Side chains at the interface of a minibinder and a polyketide cyclase family protein

The target is a Nocardiaceae protein of the polyketide cyclase / dehydrase and lipid transport family, possibly a single domain of it.

Target sequence: MIRTVHAEMVFPFDPDQTWDFFFADQGQHLVNLSKQVAAVRDYHIRADGTPRYSMDLRIGPLTVSGTSDYTVFDRPRRTVNAVLSEPFGGVYEMRFEPVVLGTRVSTEWTVEATTHLGGLLLPMVAPLLARALRADLVTIARRACKESLCGP

Starting binder, 85 residues: MSKREELQALLAELMELAKKRNKLGEGKKPPVVIVMGVDPKGRINVQFYDSDDDDEPIVRFSGTEEEALKKGIAYLKEEIAELEA

Co-folded model of the target and the binder:
Amino acid sequence: MIRTVHAEMVFPFDPDQTWDFFFADQGQHLVNLSKQVAAVRDYHIRADGTPRYSMDLRIGPLTVSGTSDYTVFDRPRRTVNAVLSEPFGGVYEMRFEPVVLGTRVSTEWTVEATTHLGGLLLPMVAPLLARALRADLVTIARRACKESLCGP
Amino acid sequence: MSKREELQALLAELMELAKKRNKLGEGKKPPVVIVMGVDPKGRINVQFYDSDDDDEPIVRFSGTEEEALKKGIAYLKEEIAELEA
């Protein structure tokens, strides 16, 4: 069973600046700010310049362990990472598109159930994941604006 | 002036007013931050958050890009007037 969840937001910065709010510190910044990530292990940059790590994810009442392995890391435009986990996995994509008011950041997770139980839960979990994607965008947006509007 | 340039000028004004409001509010009230969302119909909303509270916006203004920006500008002008009084 597959569900696609999506969130988007407009950041009042150009794509290079916006990317750096998400992926500063070689991508570790976003992982540290995400409310869905309960733990991170073995965060490293592979020889091709892409991040890889293991993590514990909060998905509603569940905490699941898995890995994130980037297959596209194309600053300042796009990332794609494979999420390998039970009972859910799939492909996570983020896009940074220039628009009149700055940058439209779009996130999309194509979630695939990897177990029978995951298949039963996915319809209930998908709305929670959509909310979580938006919450991560809000968190980064608020920090980006705070750095711009509230500095010394 | 093109429509693009007009919208960018409104955004620049919004950001400058937010900075001024936050400077005047030092020691009196929490700073605000601006978040821009997009609804399913593609309309922009301008949301103001307390910098210390990430659960709910203080206020939200919706409409076309121009309408939402102008409403946000008006909100900040009222806040500034209150702080300068």
């Amino acid at each position: 069973m597959i569900r696609t969840v999506h969130a988007e937001m407009v950041f009042p910065f150009d794509p290079d600046q916006t990317w750096d709010f998400f992926f500063a510190d070689q991508g570790q910044h976003l992982v540290n700010l995400s409310k869905q990530v309960a733990a991170v292990r073995d965060y490293h940059i592979r020889a091709d310049g892409t991040p890889r790590y293991s993590m514990d994810l909060r998905i509603g009442p569940l905490t699941v362990s898995g890995t994130s392995d980037y297959t596209v890391f194309d600053r300042p435009r796009r990332t794609v990472n494979a999420v390998l986990s039970e009972p859910f996995g799939g492909v996570y994509e983020m896009r940074f598109e220039p628009v009149v008011l700055g940058t439209r950041v779009s996130t999309e997770w194509t979630v695939e159930a990897t177990t029978h139980l995951g298949g039963l839960l996915l319809p209930m979990v998908a709305p929670l994941l959509a909310r979580a994607l938006r919450a991560d965008l809000v968190t980064i947006a608020r920090r980006a604006c705070k750095e711009s509007l509230c500095g010394p | 002036m093109s429509k693009r340039e007009e919208l960018q000028a409104l955004l620049a004004e919004l950001m400058e007013l937010a900075k001024k409001r936050n400077k005047l509010g030092e020691g009196k009230k929490p700073p605000v931050v601006i978040v821009m969302g997009v609804d399913p119909k593609g309309r922009i909303n301008v949301q103001f958050y307390d910098s210390d509270d990430d659960d709910e916006p203080i206020v939200r203004f919706s409409g076309t890009e121009e309408e939402a920006l102008k409403k946000g500008i008006a909100y900040l002008k009222e806040e500034i007037a209150e702080l300068e009084a």

The site spans a target strand (E8 to V10), nearby loops (P12, K35, V100, L101) and a helical stretch running from V138 to L149. All structures here are computed, and every effect on binding comes from calculation rather than experiment. Each candidate makes substitutions in the binder and is compared with the running best, initially the starting design.

1. V35P replaces a valine in the binder's first strand that rests against target M9 and A141. Owing to this substitution, the complex is predicted to weaken, and valine stays. Proline reaches the same two residues, so lost contact is not the obvious cause. It lacks a backbone NH and restricts the chain's geometry, which probably suits a strand poorly.

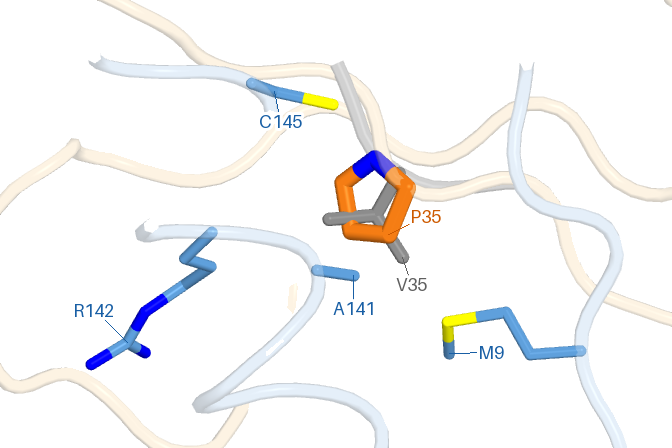
V35P near target M9, A141 and R142, with the old side chain in gray, the new one in orange and target residues in blue. Dashes in these pictures mark polar contacts in a single prediction; the discussion ignores those that don't recur across predictions.

2. V35E puts a charge at that same position, while L69I alters a second-helix leucine lying on target L101. Introduced into the running best, the pair produces a large loss in predicted binding. I69 keeps its contact. E35 forms salt bridges with target R134 and R142 and touches M9 and V138, but leaves A141, and binder M36 loses its backbone hydrogen bond to target V10. The glutamate may be pulling the strand out of place, though it is not tested alone.

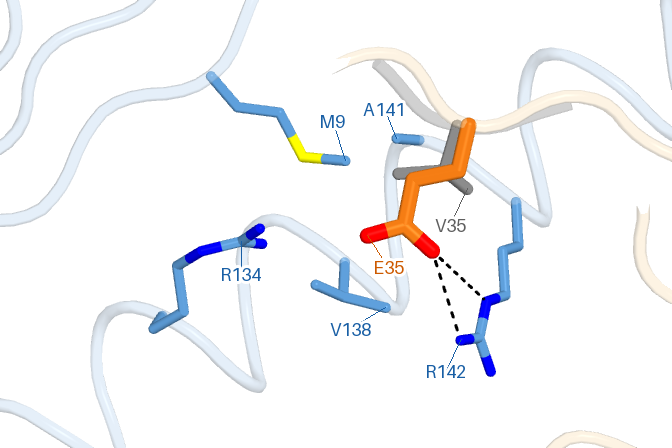
V35E among target M9, R134, V138, A141 and R142.

3. Y49H changes a second-strand tyrosine packed against target V138 and R142, and D52A a loop aspartate that only grazes R142 and K146. The modelled interface afterwards is plausibly as stable as before, and the running best is retained. H49 trades the packing for a hydrogen bond to R142, A52 hardly engages, and binder D50 and S51 lose their backbone bonds to that arginine. Gains and losses may roughly cancel.

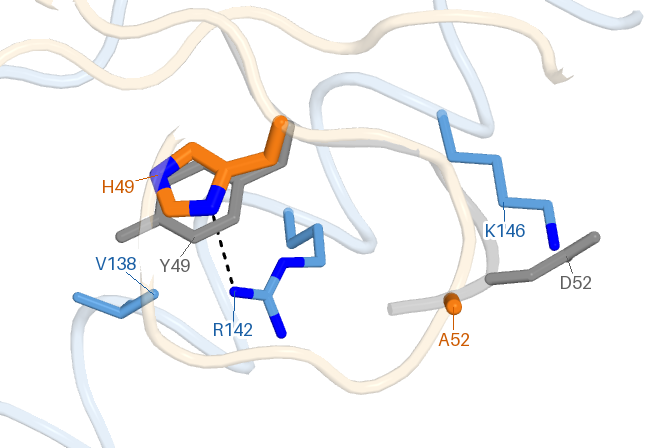
Y49H and D52A beside target V138, R142 and K146.

4. V38G removes a loop side chain that touches target E8, and D54W replaces an aspartate salt-bridged to target K35 and R142. With both, the complex is predicted to weaken sharply. No reliable pose emerges, so there are no new contacts to read. Removing an acid from between two basic residues could be costly, as could loosening a loop with glycine.

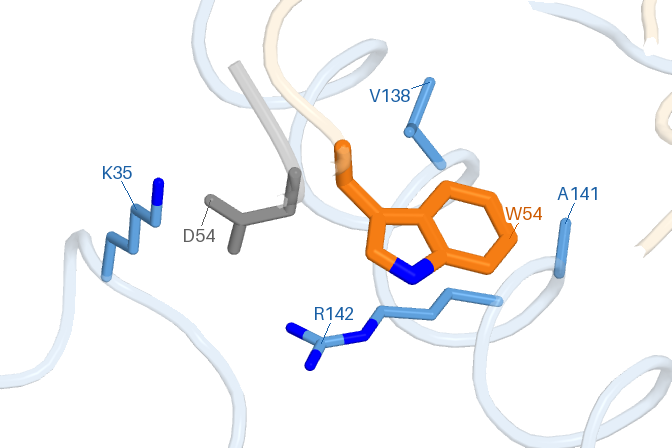
D54W with target K35, V138, A141 and R142.

5. V33Y enlarges a first-strand valine seated on target R142, C145 and K146, and V38K replaces the valine next to target E8. Together they produce a large loss in computed binding. Y33 meets the same three residues, but K38 finds no lasting partner despite the nearby glutamate, and binder V35 comes off target A141. The ring may wedge the strand away from the target helix, although the lysine could be as much to blame.

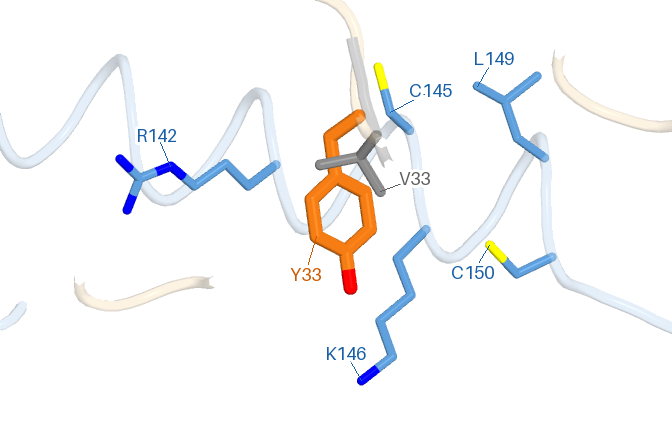
V33Y against target R142, C145 and K146.

6. P30V changes a loop proline with no persistent target contact. S51A changes a loop serine that leans on target K146 and hydrogen-bonds to R142 through its backbone. The interface is now predicted to be more stable, and this candidate becomes the running best. A51 keeps both interactions, so the hydroxyl seems dispensable, while V30 still has no steady partner. Elsewhere, binder V38 gains contact with target M9 and binder I44 with V10. A subtle reseating may be responsible, but I cannot assign it to either substitution.

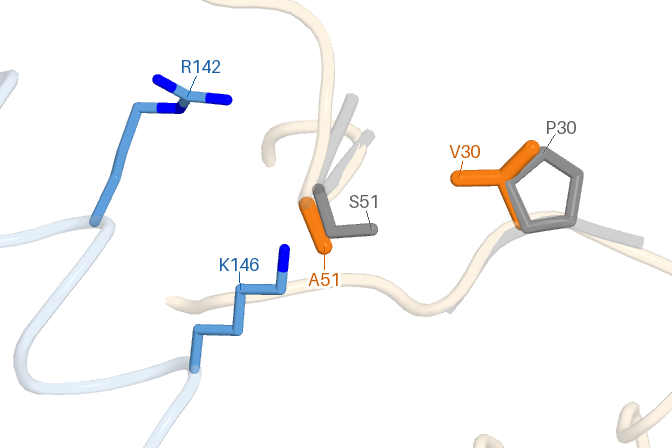
S51A and P30V, with target R142 and K146.

7. I44V trims the loop residue that now touches target V10, and L69W enlarges the leucine on target L101. Owing to these substitutions, the predicted complex weakens greatly, and no pose can be trusted. Tryptophan may be too bulky for this spot, or the shorter valine may fall short of V10.

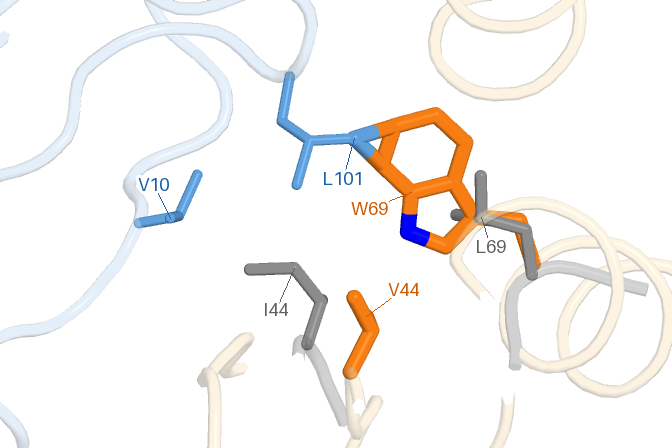
L69W and I44V near target V10 and L101.

8. V35P returns, again replacing the valine on target M9 and A141, now with V30 and A51 present. Introduced into the running best, it produces a large loss in predicted binding. This time proline only brushes M9, binder M36 leaves target L101, and binder V38 leaves E8 and M9. The spread of these losses suggests that V35 helps position the loop that follows it.

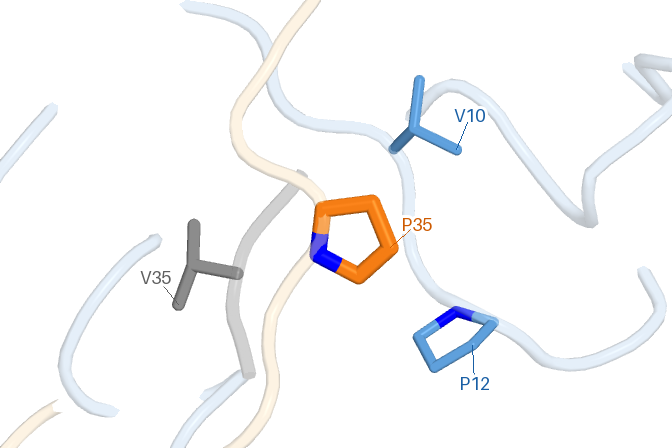
V35P with target V10 and P12, the old binder superposed on the new pose.

9. D52K reverses the charge of a loop aspartate that now forms a salt bridge with target K146. D53T replaces its neighbour, whose backbone bonds to target R142. The modelled interface is plausibly less stable, and both aspartates stay. K52 has no steady contact, T53 scarcely reaches R142, and binder V38 and I44 let go of the target strand. Making the loop more positive probably works against it on this basic surface.

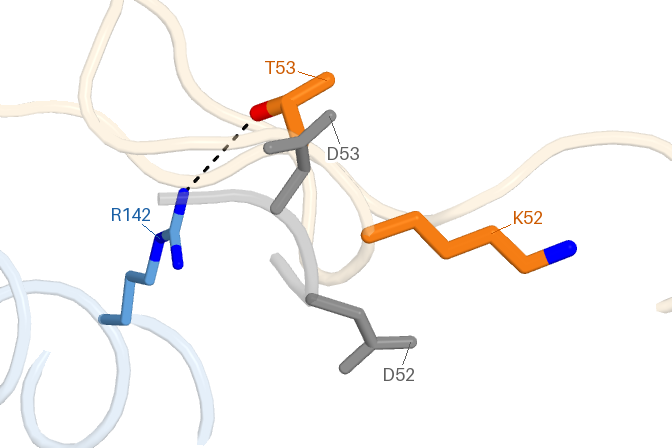
D52K and D53T with target R142, the old binder superposed on the new pose.

10. V33I adds one carbon to the valine on target R142, C145 and K146. Owing to this alone, the complex is expected to weaken. Isoleucine keeps all three contacts, but binder V38 loses target M9. As with tyrosine earlier, a larger residue reaches no new partner, which suggests that valine already fills the available space.

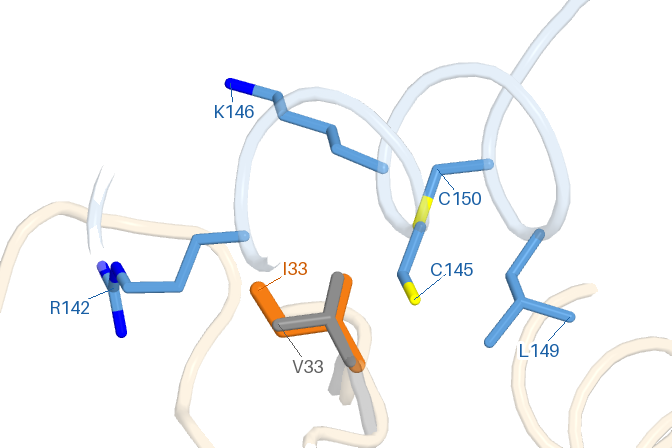
V33I against target R142, C145 and K146.

11. L7W enlarges a first-helix leucine on target V100, and Y49L replaces the tyrosine that lay against target V138 and R142 in the starting design. The pair produces a large loss in computed binding. W7 still touches V100, but L49 has no lasting contact, and binder V38 and I44 lose the target strand. Leucine may offer neither tyrosine's reach nor histidine's hydrogen bond, though the bulk of W7 could also shift the binder.

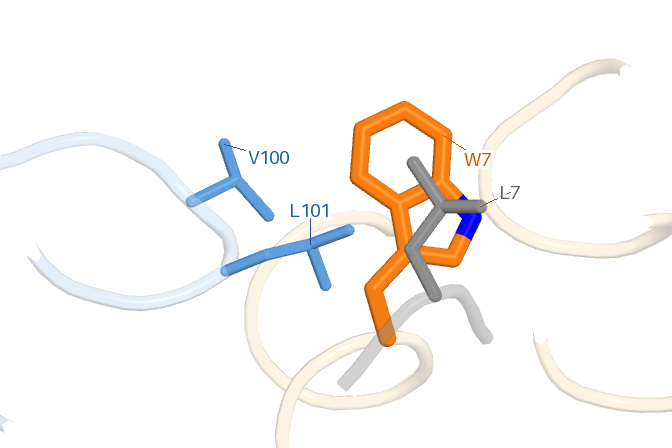
L7W beside target V100 and L101.

12. N22D alters a first-helix asparagine at the fringe of target L149 and C150, and V38N makes the valine on target E8 and M9 polar. The interface is predicted to be far less stable, with no dependable pose. Glycine, lysine and asparagine at binder position 38 have each accompanied a large loss. That points to a need for nonpolar packing, although each came with a second substitution.

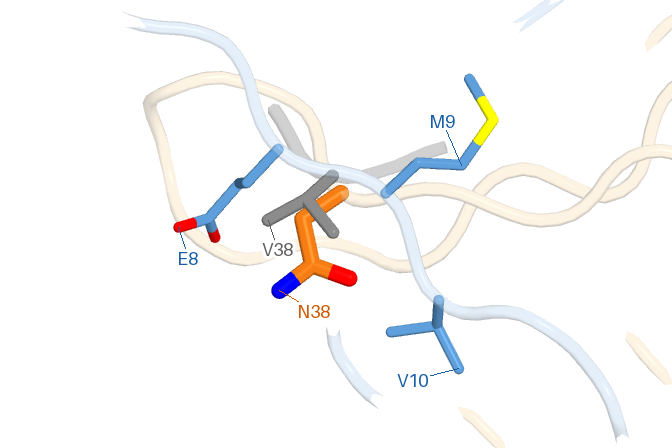
V38N beside target E8, M9 and V10.

13. Q8D shortens a first-helix glutamine that touches target V100 and hydrogen-bonds to its backbone. A51P replaces the alanine that contacts target R142 and K146. Owing to the pair, the modelled complex weakens severely. P51 preserves its interactions, whereas D8 loses the hydrogen bond and nearly all contact. Binder R4 also leaves V100, and binder D50 loses its bond to R142. Aspartate's shorter reach and lack of a side-chain donor offer a likely reason, but proline may also strain its loop.

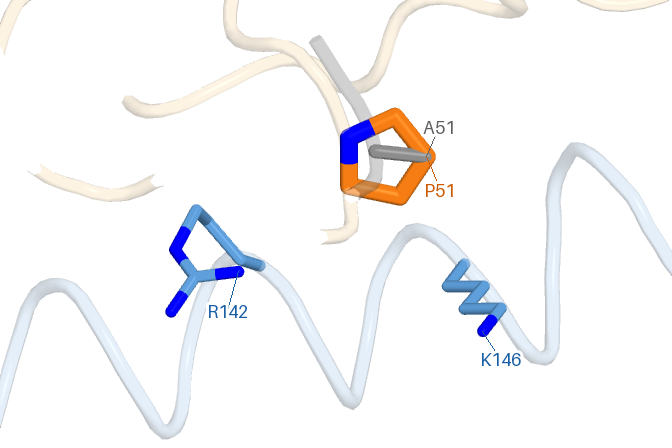
A51P beside target R142 and K146.

14. R4A truncates an arginine lying on target V100, and A18M lengthens an alanine on target L149, both in the first helix. Introduced into the running best, they produce a gain in predicted binding and are carried forward. A4 still touches V100, while M18 extends to C145 as well as L149. Binder M15 gives up target L149, P31 gives up C150, and D50 loses its bond to R142. Methionine plausibly fills nonpolar space against the target helix, though removing the arginine may contribute too.

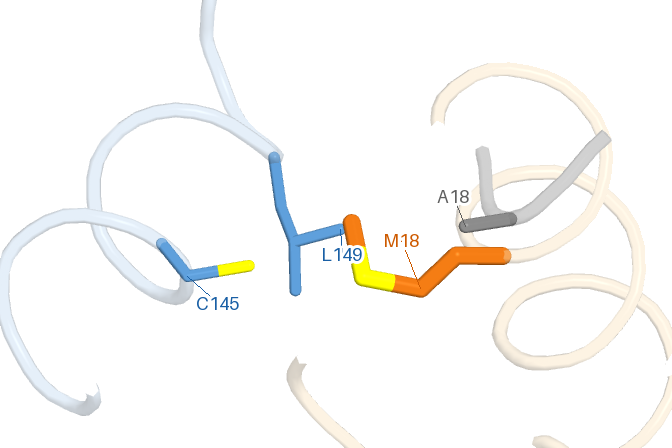
A18M with target C145 and L149.

15. G37P replaces a loop glycine that has no steady target contact. The modelled interface is plausibly more stable, and this becomes the running best. P37 packs against target M9, binder V38 gains a backbone-to-backbone hydrogen bond with target E8, and binder D54 regains its salt bridge to R142. Proline probably holds this loop in a shape that pairs with the target strand, a different job from the one it faced within the binder's own strand at position 35.

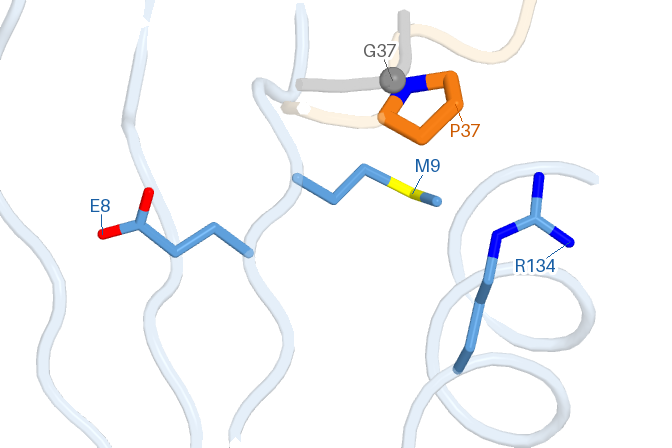
G37P near target E8, M9 and R134.

16. L7D puts an acid in place of the leucine on target V100. D54L replaces an aspartate that now bridges target K35 and R142 and hydrogen-bonds to T139. Owing to these substitutions, the complex is predicted to weaken, and neither is kept. D7 only skims V100 and L101, and L54 is left with a backbone bond to R142. Each looks mismatched, with a charge facing a nonpolar patch and a hydrocarbon facing a basic one.

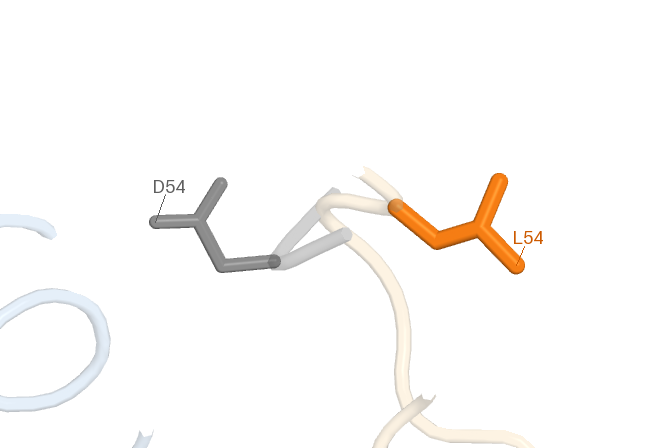
D54L with the old binder superposed on the new pose, and no target residue near enough to draw.

17. M36F changes the loop methionine that packs against target V10 and P12 and pairs with the V10 backbone. P37G removes the proline on target M9. Together they produce a loss in computed binding. F36 keeps the methionine's interactions, but G37 has no steady contact and the bond between binder V38 and target E8 disappears. Binder A51 also leaves target K146, and D54 loses its bond to T139. This largely mirrors the gain from G37P, so the reversal is probably enough to explain it.

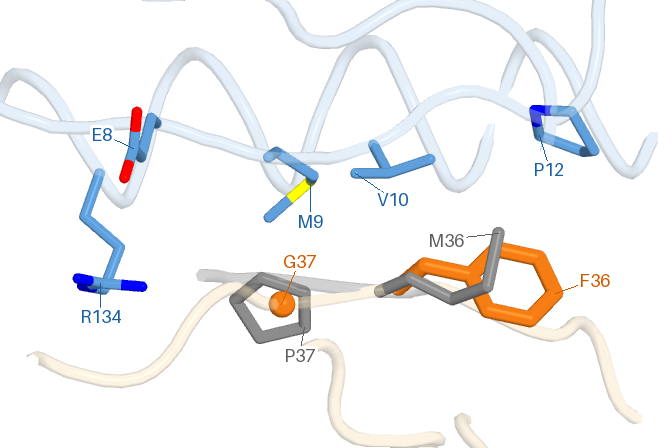
M36F and P37G along target E8, M9, V10 and P12.

18. P37Y puts an aromatic ring in place of the proline on target M9. The interface is predicted to be much less stable. Y37 still touches M9 and adds R134, and binder E65 picks up target L101, so the contacts do not explain the loss. Proline's backbone constraint may matter more than added surface.

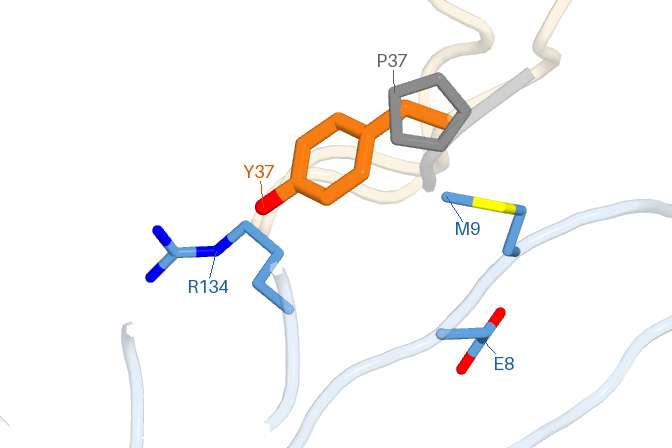
P37Y near target E8, M9 and R134.

19. P37I offers an aliphatic replacement for the same proline on target M9, and D53Y changes a loop aspartate that now only grazes target R142. With both, the complex is expected to weaken. I37 keeps M9 and Y53 remains marginal, while binder I44 loses target V10 and binder D54 stops packing against T139. Again, touching M9 seems insufficient without proline's rigidity, though D53Y may share the cost.

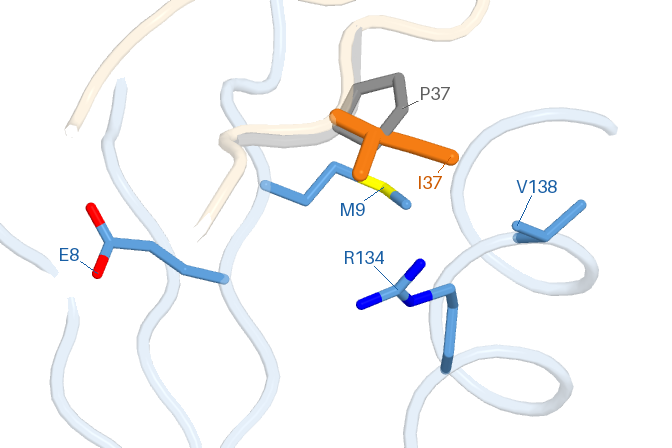
P37I near target E8, M9, R134 and V138.

The best design overall is candidate 15, carrying R4A, A18M, P30V, G37P and S51A. It is predicted to bind far better than the starting design, and its interface is modelled with confidence.

Final binder sequence: MSKAEELQALLAELMELMKKRNKLGEGKKVPVVIVMPVDPKGRINVQFYDADDDDEPIVRFSGTEEEALKKGIAYLKEEIAELEA

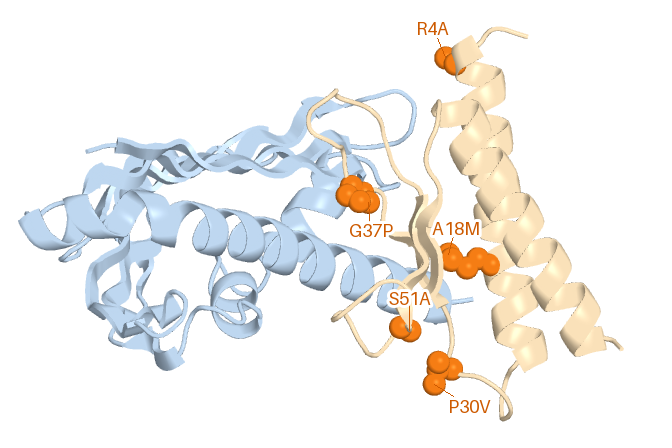
The whole final complex, with the target in pale blue, the binder in pale orange and the side chains that differ from the start as orange spheres.

Along the target strand, the predictions favor backbone pairing supported by compact nonpolar side chains. Binder M36 and V38 bond to target V10 and E8, V35 and P37 cover M9, and I44 touches V10. Proline at binder position 37 is the clearest single gain, and valine is preferred at 35.

Against the target helix, they favor valine at binder position 33, tyrosine at 49 (histidine may be tolerated) and probably methionine at 18. Target K35, R142 and K146 appear to want acidic partners, supplied by binder D54 and D52, with A51 adding a backbone bond. Around target P12, V100 and L101, the favored design uses binder L7, L11, M15 and L69 for nonpolar packing and Q8 for a hydrogen bond.

The predictions argue against proline at binder position 35, larger residues at 33, and replacing P37. Less certainly, because these substitutions came in pairs, they also disfavor glycine or polar residues at 38, tryptophan at 7 or 69, aspartate at 7 or 8, and stripping negative charge from the loop at 52 to 54.